# Substitutions in a minibinder against an Actinomycetes DUF2505 protein

The target is a DUF2505 domain-containing protein from Actinomycetes.

Target sequence: MANHADIDVTLDNSPAKVHQALASNEYWTYLAENLSDPAGEVVSFDASGDNVEVELNQKMPTDALPDAVKSMVKSDLTVNRRITWGPLSGDAASATVNAEVKGFPVSFTGTQDLTASGEGAALATGVDVVVNVPMMGAMLEPKVAEAVKAIFEREAKLLDEYAGRN

Starting minibinder: DEEEEEESDEEEIRRLKKKIAELAYSIIFLFFAGWAIRQTMKELDPDDEEEYRRINEEFQKEIEKMIREIERLERRLERVKRRMQQ

A model of the two together, with the target as the first chain:
């Protein structure tokens, strides 16, 4: 059962400044280092073509898992995220975002849209969560939606902070 | 030509293992969601922190329920396995 989240954030910085951040390797390193503890990492960054293509990894600390399930996890769980940002055109840009958790039957897929809003920008995110645990889906859906909203709100804050400094 | 069949011990073991696996994935997912929320709490205003703390407590409560169910199913699974080995 899929769960959907819509996140709308206003940014103080213009679409041009925000997109300049998204097109830099330094921003994604900043994001990976500040989004979680332990810090994530930039697996790859390619801005040589028309699009910006980014792959990130973020490790979940599996040693903190409840003992009841710890034996079922044979390796660290890694959130692998793939983001593709299109070029800025007319103060607007769009992205696809995809994430999966290696070794766990969950994935996330969605889009982000950057547009002008006054002197700043608006970042609209729509994400679907796919969890292959159907009996638990209805119980998990509100909790998943809340976590996804929190993550993307924080990401938008970090992006705006970076874009404002650089 | 197929007769009505009761669930065999082998079929019951497969069903129990599947159910245990589903609960285990749910626990891990909920733990991950809670962990993700806790990362964002480092940057929140104090008023928002209480709301996310309540959400994390609810996640832990649900995880504890699922752990108890796994324990019940594991005891059933071991009983069925012993029956087959006799």
């Amino acid at each position: 059962m899929a769960n959907h989240a819509d996140i709308d954030v206003t940014l103080d910085n213009s679409p041009a400044k925000v997109h300049q951040a998204l097109a830099s390797n330094e921003y994604w390193t900043y994001l990976a280092e500040n989004l979680s503890d332990p810090a994530g990492e930039v697996v790859s960054f390619d801005a040589s073509g028309d699009n910006v293509e980014v792959e990130l990894n973020q490790k979940m600390p599996t040693d903190a898992l409840p003992d009841a399930v710890k034996s079922m996890v044979k390796s660290d769980l890694t959130v692998n995220r793939r983001i593709t940002w299109g070029p800025l055109s007319g103060d607007a840009a769009s992205a696809t975002v995809n994430a999966e958790v290696k070794g766990f039957p969950v994935s996330f897929t969605g889009t982000q849209d950057l547009t002008a809003s006054g002197e700043g920008a608006a970042l609209a995110t729509g994400v679907d969560v796919v969890v292959n645990v159907p009996m638990m889906g209805a119980m998990l859906e509100p909790k998943v939606a809340e976590a996804v909203k929190a993550i993307f709100e924080r990401e938008a804050k970090l992006l705006d902070e970076y874009a404002g400094r650089n | 030509d197929e007769e009505e069949e009761e669930e065999s011990d082998e079929e019951e073991i497969r069903r129990l293992k599947k159910k245990i696996a589903e609960l285990a994935y749910s626990i891990i997912f909920l733990f991950f969601a809670g962990w993700a929320i806790r990362q964002t709490m480092k940057e929140l205003d104090p008023d928002d922190e209480e709301e996310y703390r309540r959400i994390n407590e609810e996640f832990q409560k649900e995880i504890e329920k699922m752990i108890r169910e796994i324990e019940r199913l594991e005891r059933r699974l071991e009983r069925v396995k012993r029956r087959m080995q006799q």

All structures and binding effects described here come from computational prediction, not laboratory tests.

## Step 1: T40A/K42R

What does T40A/K42R do to the binder's predicted affinity?

Prediction: Raises it. In the binder's first helix, T40 lies against target A150 and R154, whereas the smaller A40 meets A150 and I151. In the following loop, K42 only grazes target D37, but R42 hydrogen-bonds to the S36 backbone. Binder Y52 also gains a hydrogen bond to target E153, and binder E58 a salt bridge to target K143. A closer fit may explain the gain, though neither substitution is tested alone. Both enter the baseline, the best design so far.

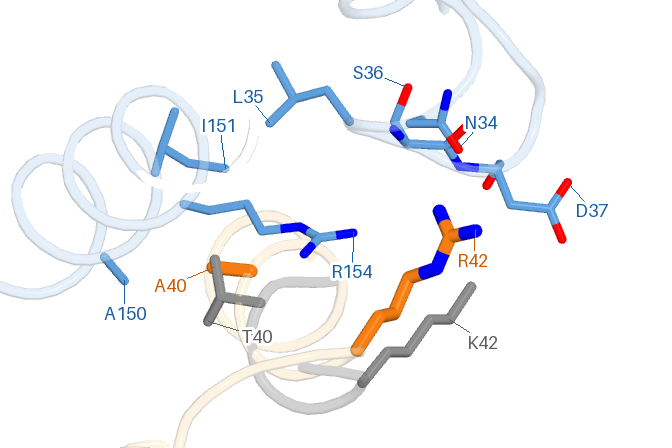
T40A/K42R near target S36, D37, A150, I151 and R154, with old side chains gray, new ones orange and target residues blue. These views use one predicted model apiece and draw its polar contacts as dashes; the text goes by what most predictions agree on, which may be fewer bonds.

## Step 2: K18A/K81E

Claim: the K18A/K81E variant is predicted to bind better than the baseline. Agree or disagree?

Prediction: Disagree; it is about equal. Binder positions 18 and 81, one in each helix, make no lasting target contact before or after, which probably explains why their charge matters little. The baseline stays.

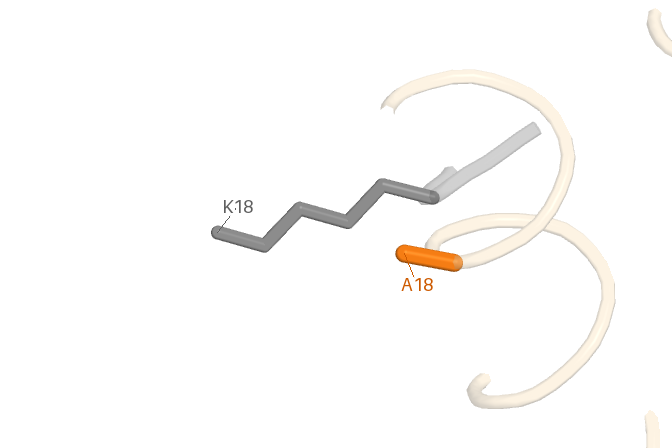
K18A, with no target residue near enough to draw.

## Step 3: Q39H/I67Y

Does Q39H/I67Y weaken predicted binding?

Prediction: Yes, greatly, and no reliable binding pose emerges. In the baseline, first-helix Q39 rests on target S36 and hydrogen-bonds to the D37 backbone, while second-helix I67 contacts target P66 and A68. Histidine may miss that bond, or tyrosine may crowd the target's loop. The pair is discarded.

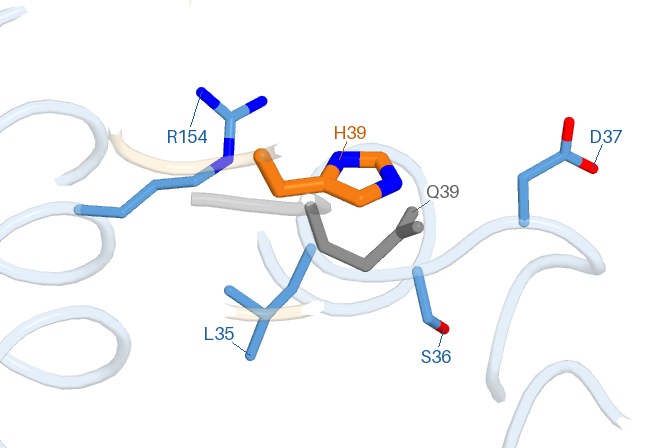
Q39H beside target L35, S36, D37 and R154.

## Step 4: F29T

Can you tell me whether F29T improves or worsens predicted binding?

Prediction: Improves it. In the first helix, F29 contacts the hydrophobic target residues F104, V106, V131 and V144. T29 touches F104 and L140, and binder A24 gains contact with target V69. Lost packing does not itself explain a gain, but a smaller side chain may let the helix settle more comfortably. F29T joins the baseline.

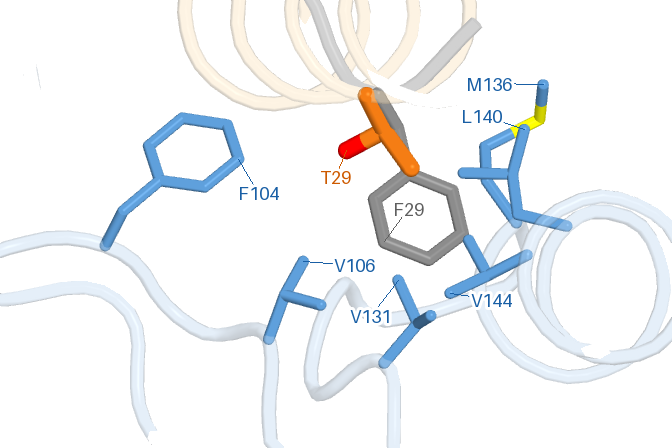
F29T among target F104, V106, V131, L140 and V144.

## Step 5: L30K/F31I/A36I/R42L

With L30K/F31I/A36I/R42L, is modelled binding tightened or loosened?

Prediction: Loosened sharply, with no dependable pose. In the baseline's first helix, L30 contacts target L140 and K143, F31 contacts A64 and L65, and A36 contacts I151. Loop residue R42 now hydrogen-bonds to the target's N34 backbone, which a leucine side chain cannot do. Lysine at 30 would bring like charge toward K143, and isoleucine at 36 may be too bulky. Any of these could contribute, and the set is dropped.

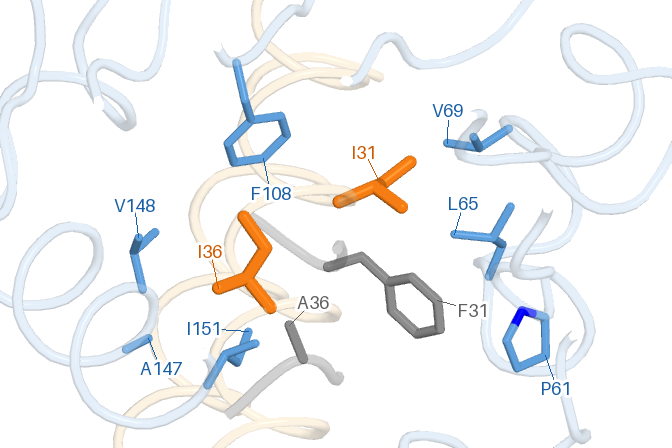
F31I and A36I near target P61, L65, V69, A147 and I151.

## Step 6: F31I

What does F31I alone do to predicted affinity?

Prediction: Nothing meaningful. The binder trades F31's contacts with target A64 and L65 for I31's with M60, L65 and P66, while binder W35 loses touch with target P61. This patch seems to accept either hydrophobic shape, so F31I alone is unlikely to explain step 5. The baseline keeps F31.

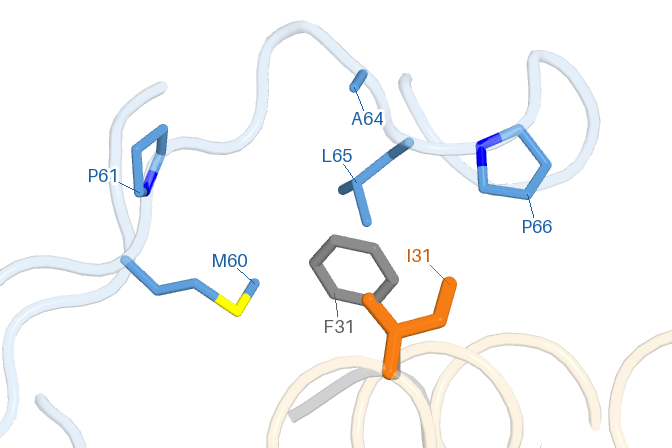
F31I beside target M60, A64, L65 and P66.

## Step 7: M41I/F59L

Claim: M41I/F59L improves on the baseline's predicted binding. Agree or disagree?

Prediction: Disagree; the two are about level. First-helix M41 only brushes target A150 and E153, and I41 makes no steady contact. In the second helix, L59 lies against target K143 as F59 does, suggesting that either can cover the lysine's hydrocarbon stem. Binder E22 loses contact with target P134. Neither substitution is kept.

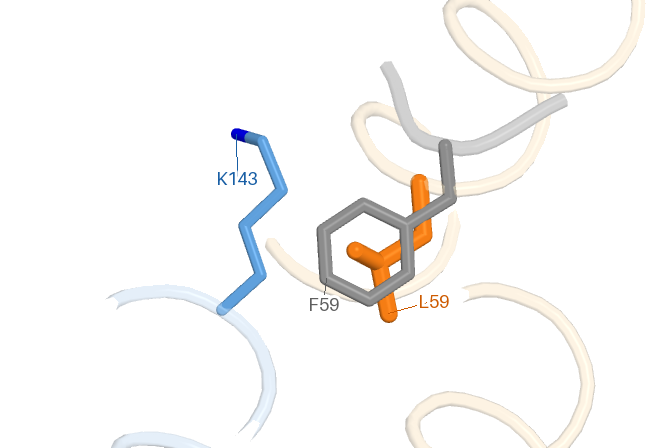
F59L next to target K143.

## Step 8: M41Y

Does M41Y weaken predicted binding?

Prediction: No, it looks unaffected. Tyrosine gives up methionine's faint contact with target A150 and E153 and finds no stable replacement. With isoleucine also tolerated, binder position 41 appears peripheral. M41 stays.

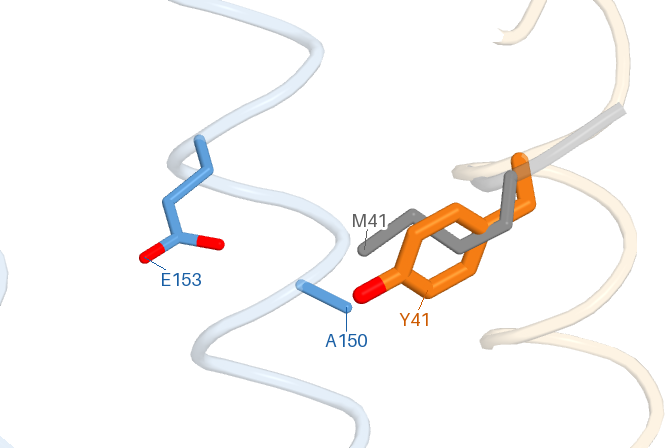
M41Y near target A150 and E153.

## Step 9: I28V/F32Y/A33E/E58A

Does I28V/F32Y/A33E/E58A improve or worsen predicted binding?

Prediction: Worsens it greatly, leaving no trustworthy pose. In the baseline's first helix, I28 contacts target V69, M72 and F104, F32 contacts M60, L77 and V101, and A33 skims K143, V144 and A147. Second-helix E58 has no steady contact by now. Burying a hydroxyl at 32 or a charge at 33 in such oily surroundings could be costly, as could shortening I28, but the causes cannot be separated. None is kept.

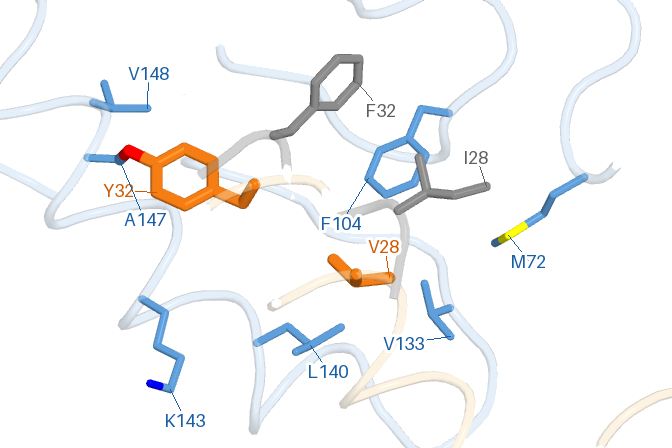
F32Y and I28V with target M72, F104, V133, L140 and A147.

## Step 10: Y25E

With Y25E, is modelled binding tightened or loosened?

Prediction: Seemingly neither. First-helix Y25 spreads over target M72, F104, P105 and V133, while E25 retains only F104 and V133. The contacts do not explain this tolerance, though glutamate's carbon stem may pack while its charge stays in water. Y25 remains.

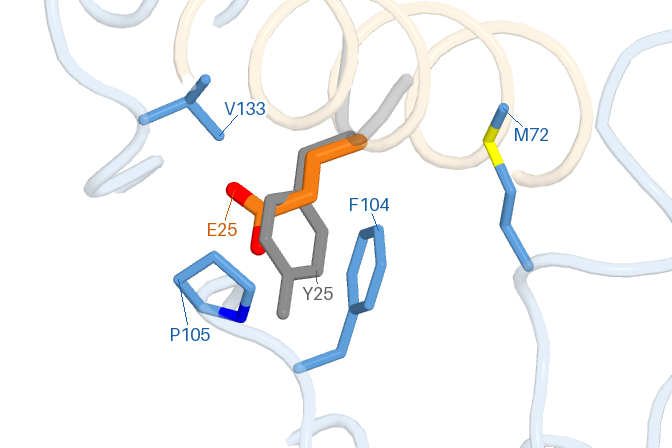
Y25E against target M72, F104, P105 and V133.

## Step 11: F32I/W35R

What does F32I/W35R do to predicted affinity?

Prediction: It holds steady. In the first helix, I32 keeps F32's contact with target M60 but loses L77 and V101. W35 lies on target M60 and P61, whereas R35 touches P61 and hydrogen-bonds to its backbone. Binder L44 also reaches target K157. The new interactions may offset the lost packing. The baseline is unchanged.

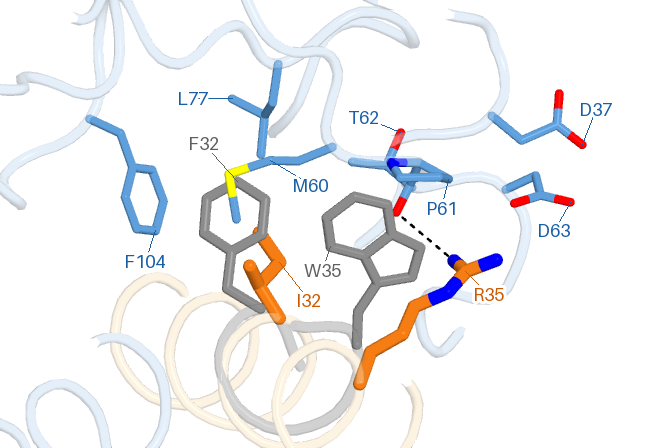
W35R and F32I near target M60, P61 and L77.

## Step 12: E22S/E43D

Claim: E22S/E43D is predicted to bind better than the baseline. Agree or disagree?

Prediction: Agree. First-helix E22 simply leans on target P134, while S22 hydrogen-bonds to its backbone. In the binder's loop, E43 has no steady partner in this baseline, but D43 forms a salt bridge with target R154. The binder's R42 backbone also hydrogen-bonds to R154. Shorter polar side chains may suit these spots, though their separate shares are unknown. Both are carried forward.

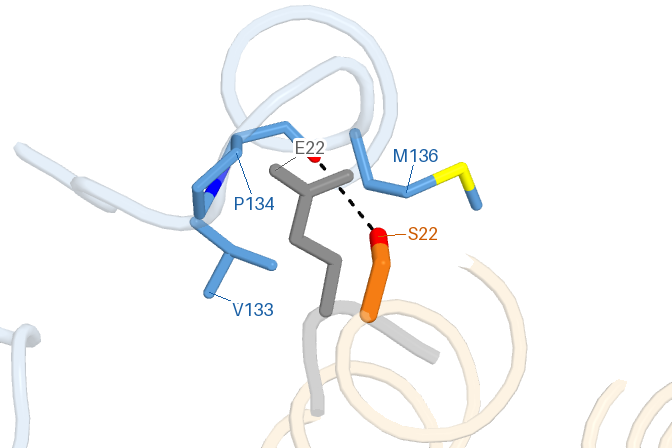
E22S beside target V133, P134 and M136.

## Step 13: P46I

Does P46I weaken predicted binding?

Prediction: No, it looks much the same. Loop residue P46 has no lasting contact, and I46 just grazes target E153 and K157. Binder L44 gains contact with target R154, but D43 loses its salt bridge, A40 loses target I151, and binder D48 nears the like-charged target E153. The loop seems to rearrange without net benefit, and the baseline stands.

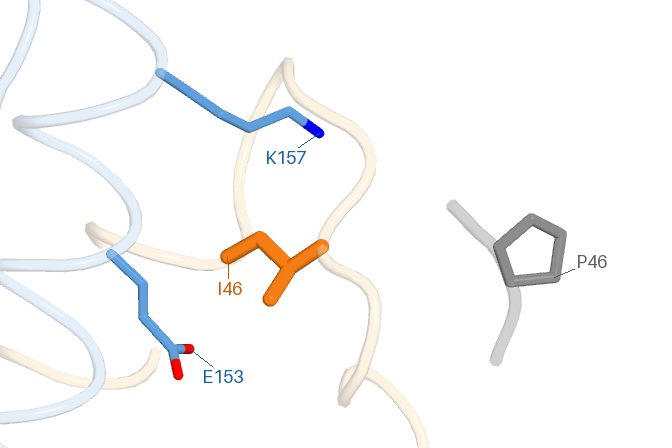
P46I near target E153 and K157, with the old binder laid onto the new pose.

## Step 14: F32L/A36G/P46I/D48H

Does F32L/A36G/P46I/D48H improve or worsen predicted binding?

Prediction: Improves it. In the first helix, L32 keeps F32's contacts with target M60 and V101 but loses V79, and G36 only brushes target I151, where A36 sat against it. In the loop, position 46 has no steady contact either way. D48 gives up a salt bridge with target K157, and H48 lightly touches E153.

Binder T29 now reaches target V131, so less bulk may help the helix settle. H48 may also relieve the repulsion seen with P46I alone. No single substitution can be credited, and all four are kept.

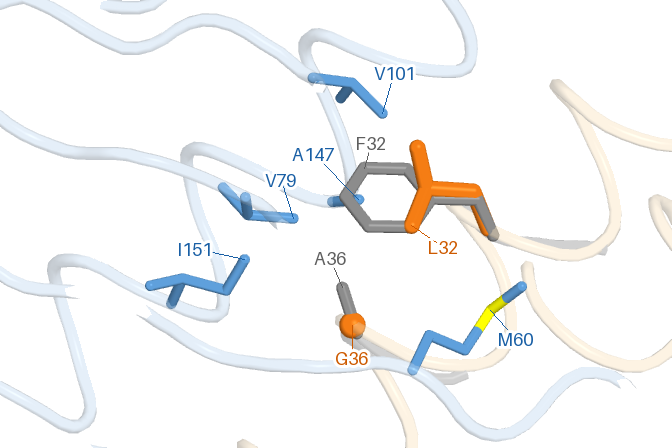
F32L and A36G with target M60, V79, V101, A147 and I151.

## Step 15: A40R/D47N/Y52F/E62K

With A40R/D47N/Y52F/E62K, is modelled binding tightened or loosened?

Prediction: Loosened greatly, and the binder adopts a different pose. First-helix A40 sits on target A150, whereas R40 ends up at F104. In the second helix, Y52 contacts target A150 and hydrogen-bonds to E153, but F52 holds neither. Position 62 moves from skimming target K143 to lying on A64 and P66. Loop position 47 has no steady contact either way. Crowding at 40 and the missing hydroxyl at 52 are plausible causes. The set is rejected.

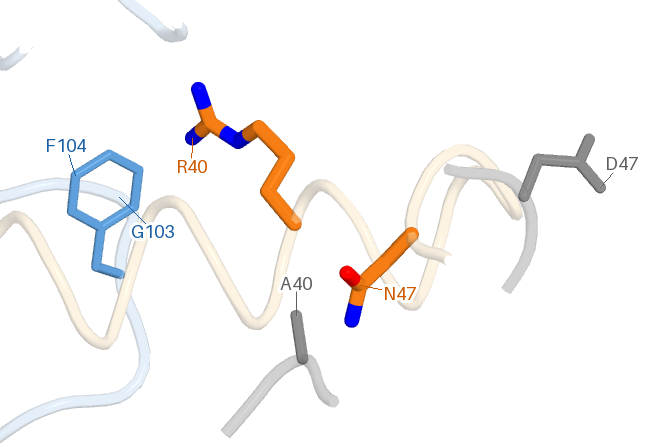
A40R and D47N with target G103 and F104, the old binder laid onto the new pose.

## The final design

The best design comes from step 14 and carries E22S/T40A/K42R/E43D along with F29T and F32L/A36G/P46I/D48H. It is predicted to bind far better than the start, with a confidently modelled interface.

Final sequence: DEEEEEESDEEEIRRLKKKIASLAYSIITLFLAGWGIRQAMRDLDIDHEEEYRRINEEFQKEIEKMIREIERLERRLERVKRRMQQ

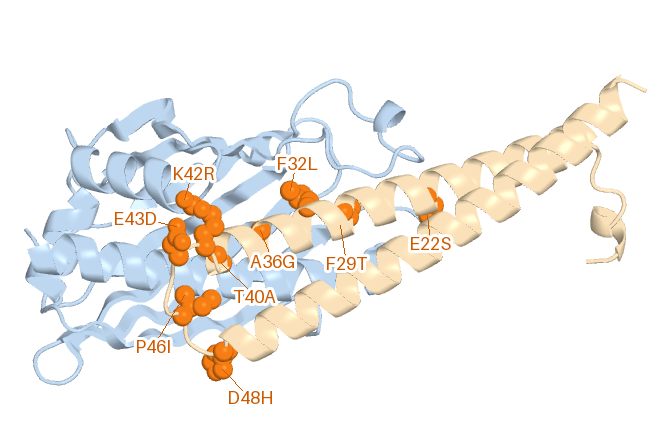
The whole final complex, with the target pale blue, the binder pale orange and side chains that differ from the start as orange spheres.

## What this target wants from a binder

The predictions favor a largely hydrophobic first helix. Binder A24, I27 and I28 cover the target's V69 region, L30 meets L140 and K143, and F31, L32 and W35 gather around M60. Positions 25, 31 and 35 tolerate the alternatives tried.

More bulk is not always favored. Threonine beats phenylalanine at binder position 29, the only gain traced to one substitution. Small residues at 33, 36 and 40 appear to suit the target helix running from V144 to I151.

Around this core, the modelled hydrogen bonds join binder S22 to the target's P134 backbone, Q39 to its D37 backbone, and Y52 to its E153. Binder F59 and I67 add packing on target K143 and P66. Binder positions 18, 41 and 81 seem to matter little.

The predictions argue against charges at binder positions 30 and 33, bulk at 36, 40 and 67, tyrosine at 32, and losing the hydrogen bonds at 39 and 52. Each of these warnings is tentative, since it rests on substitutions made in combination.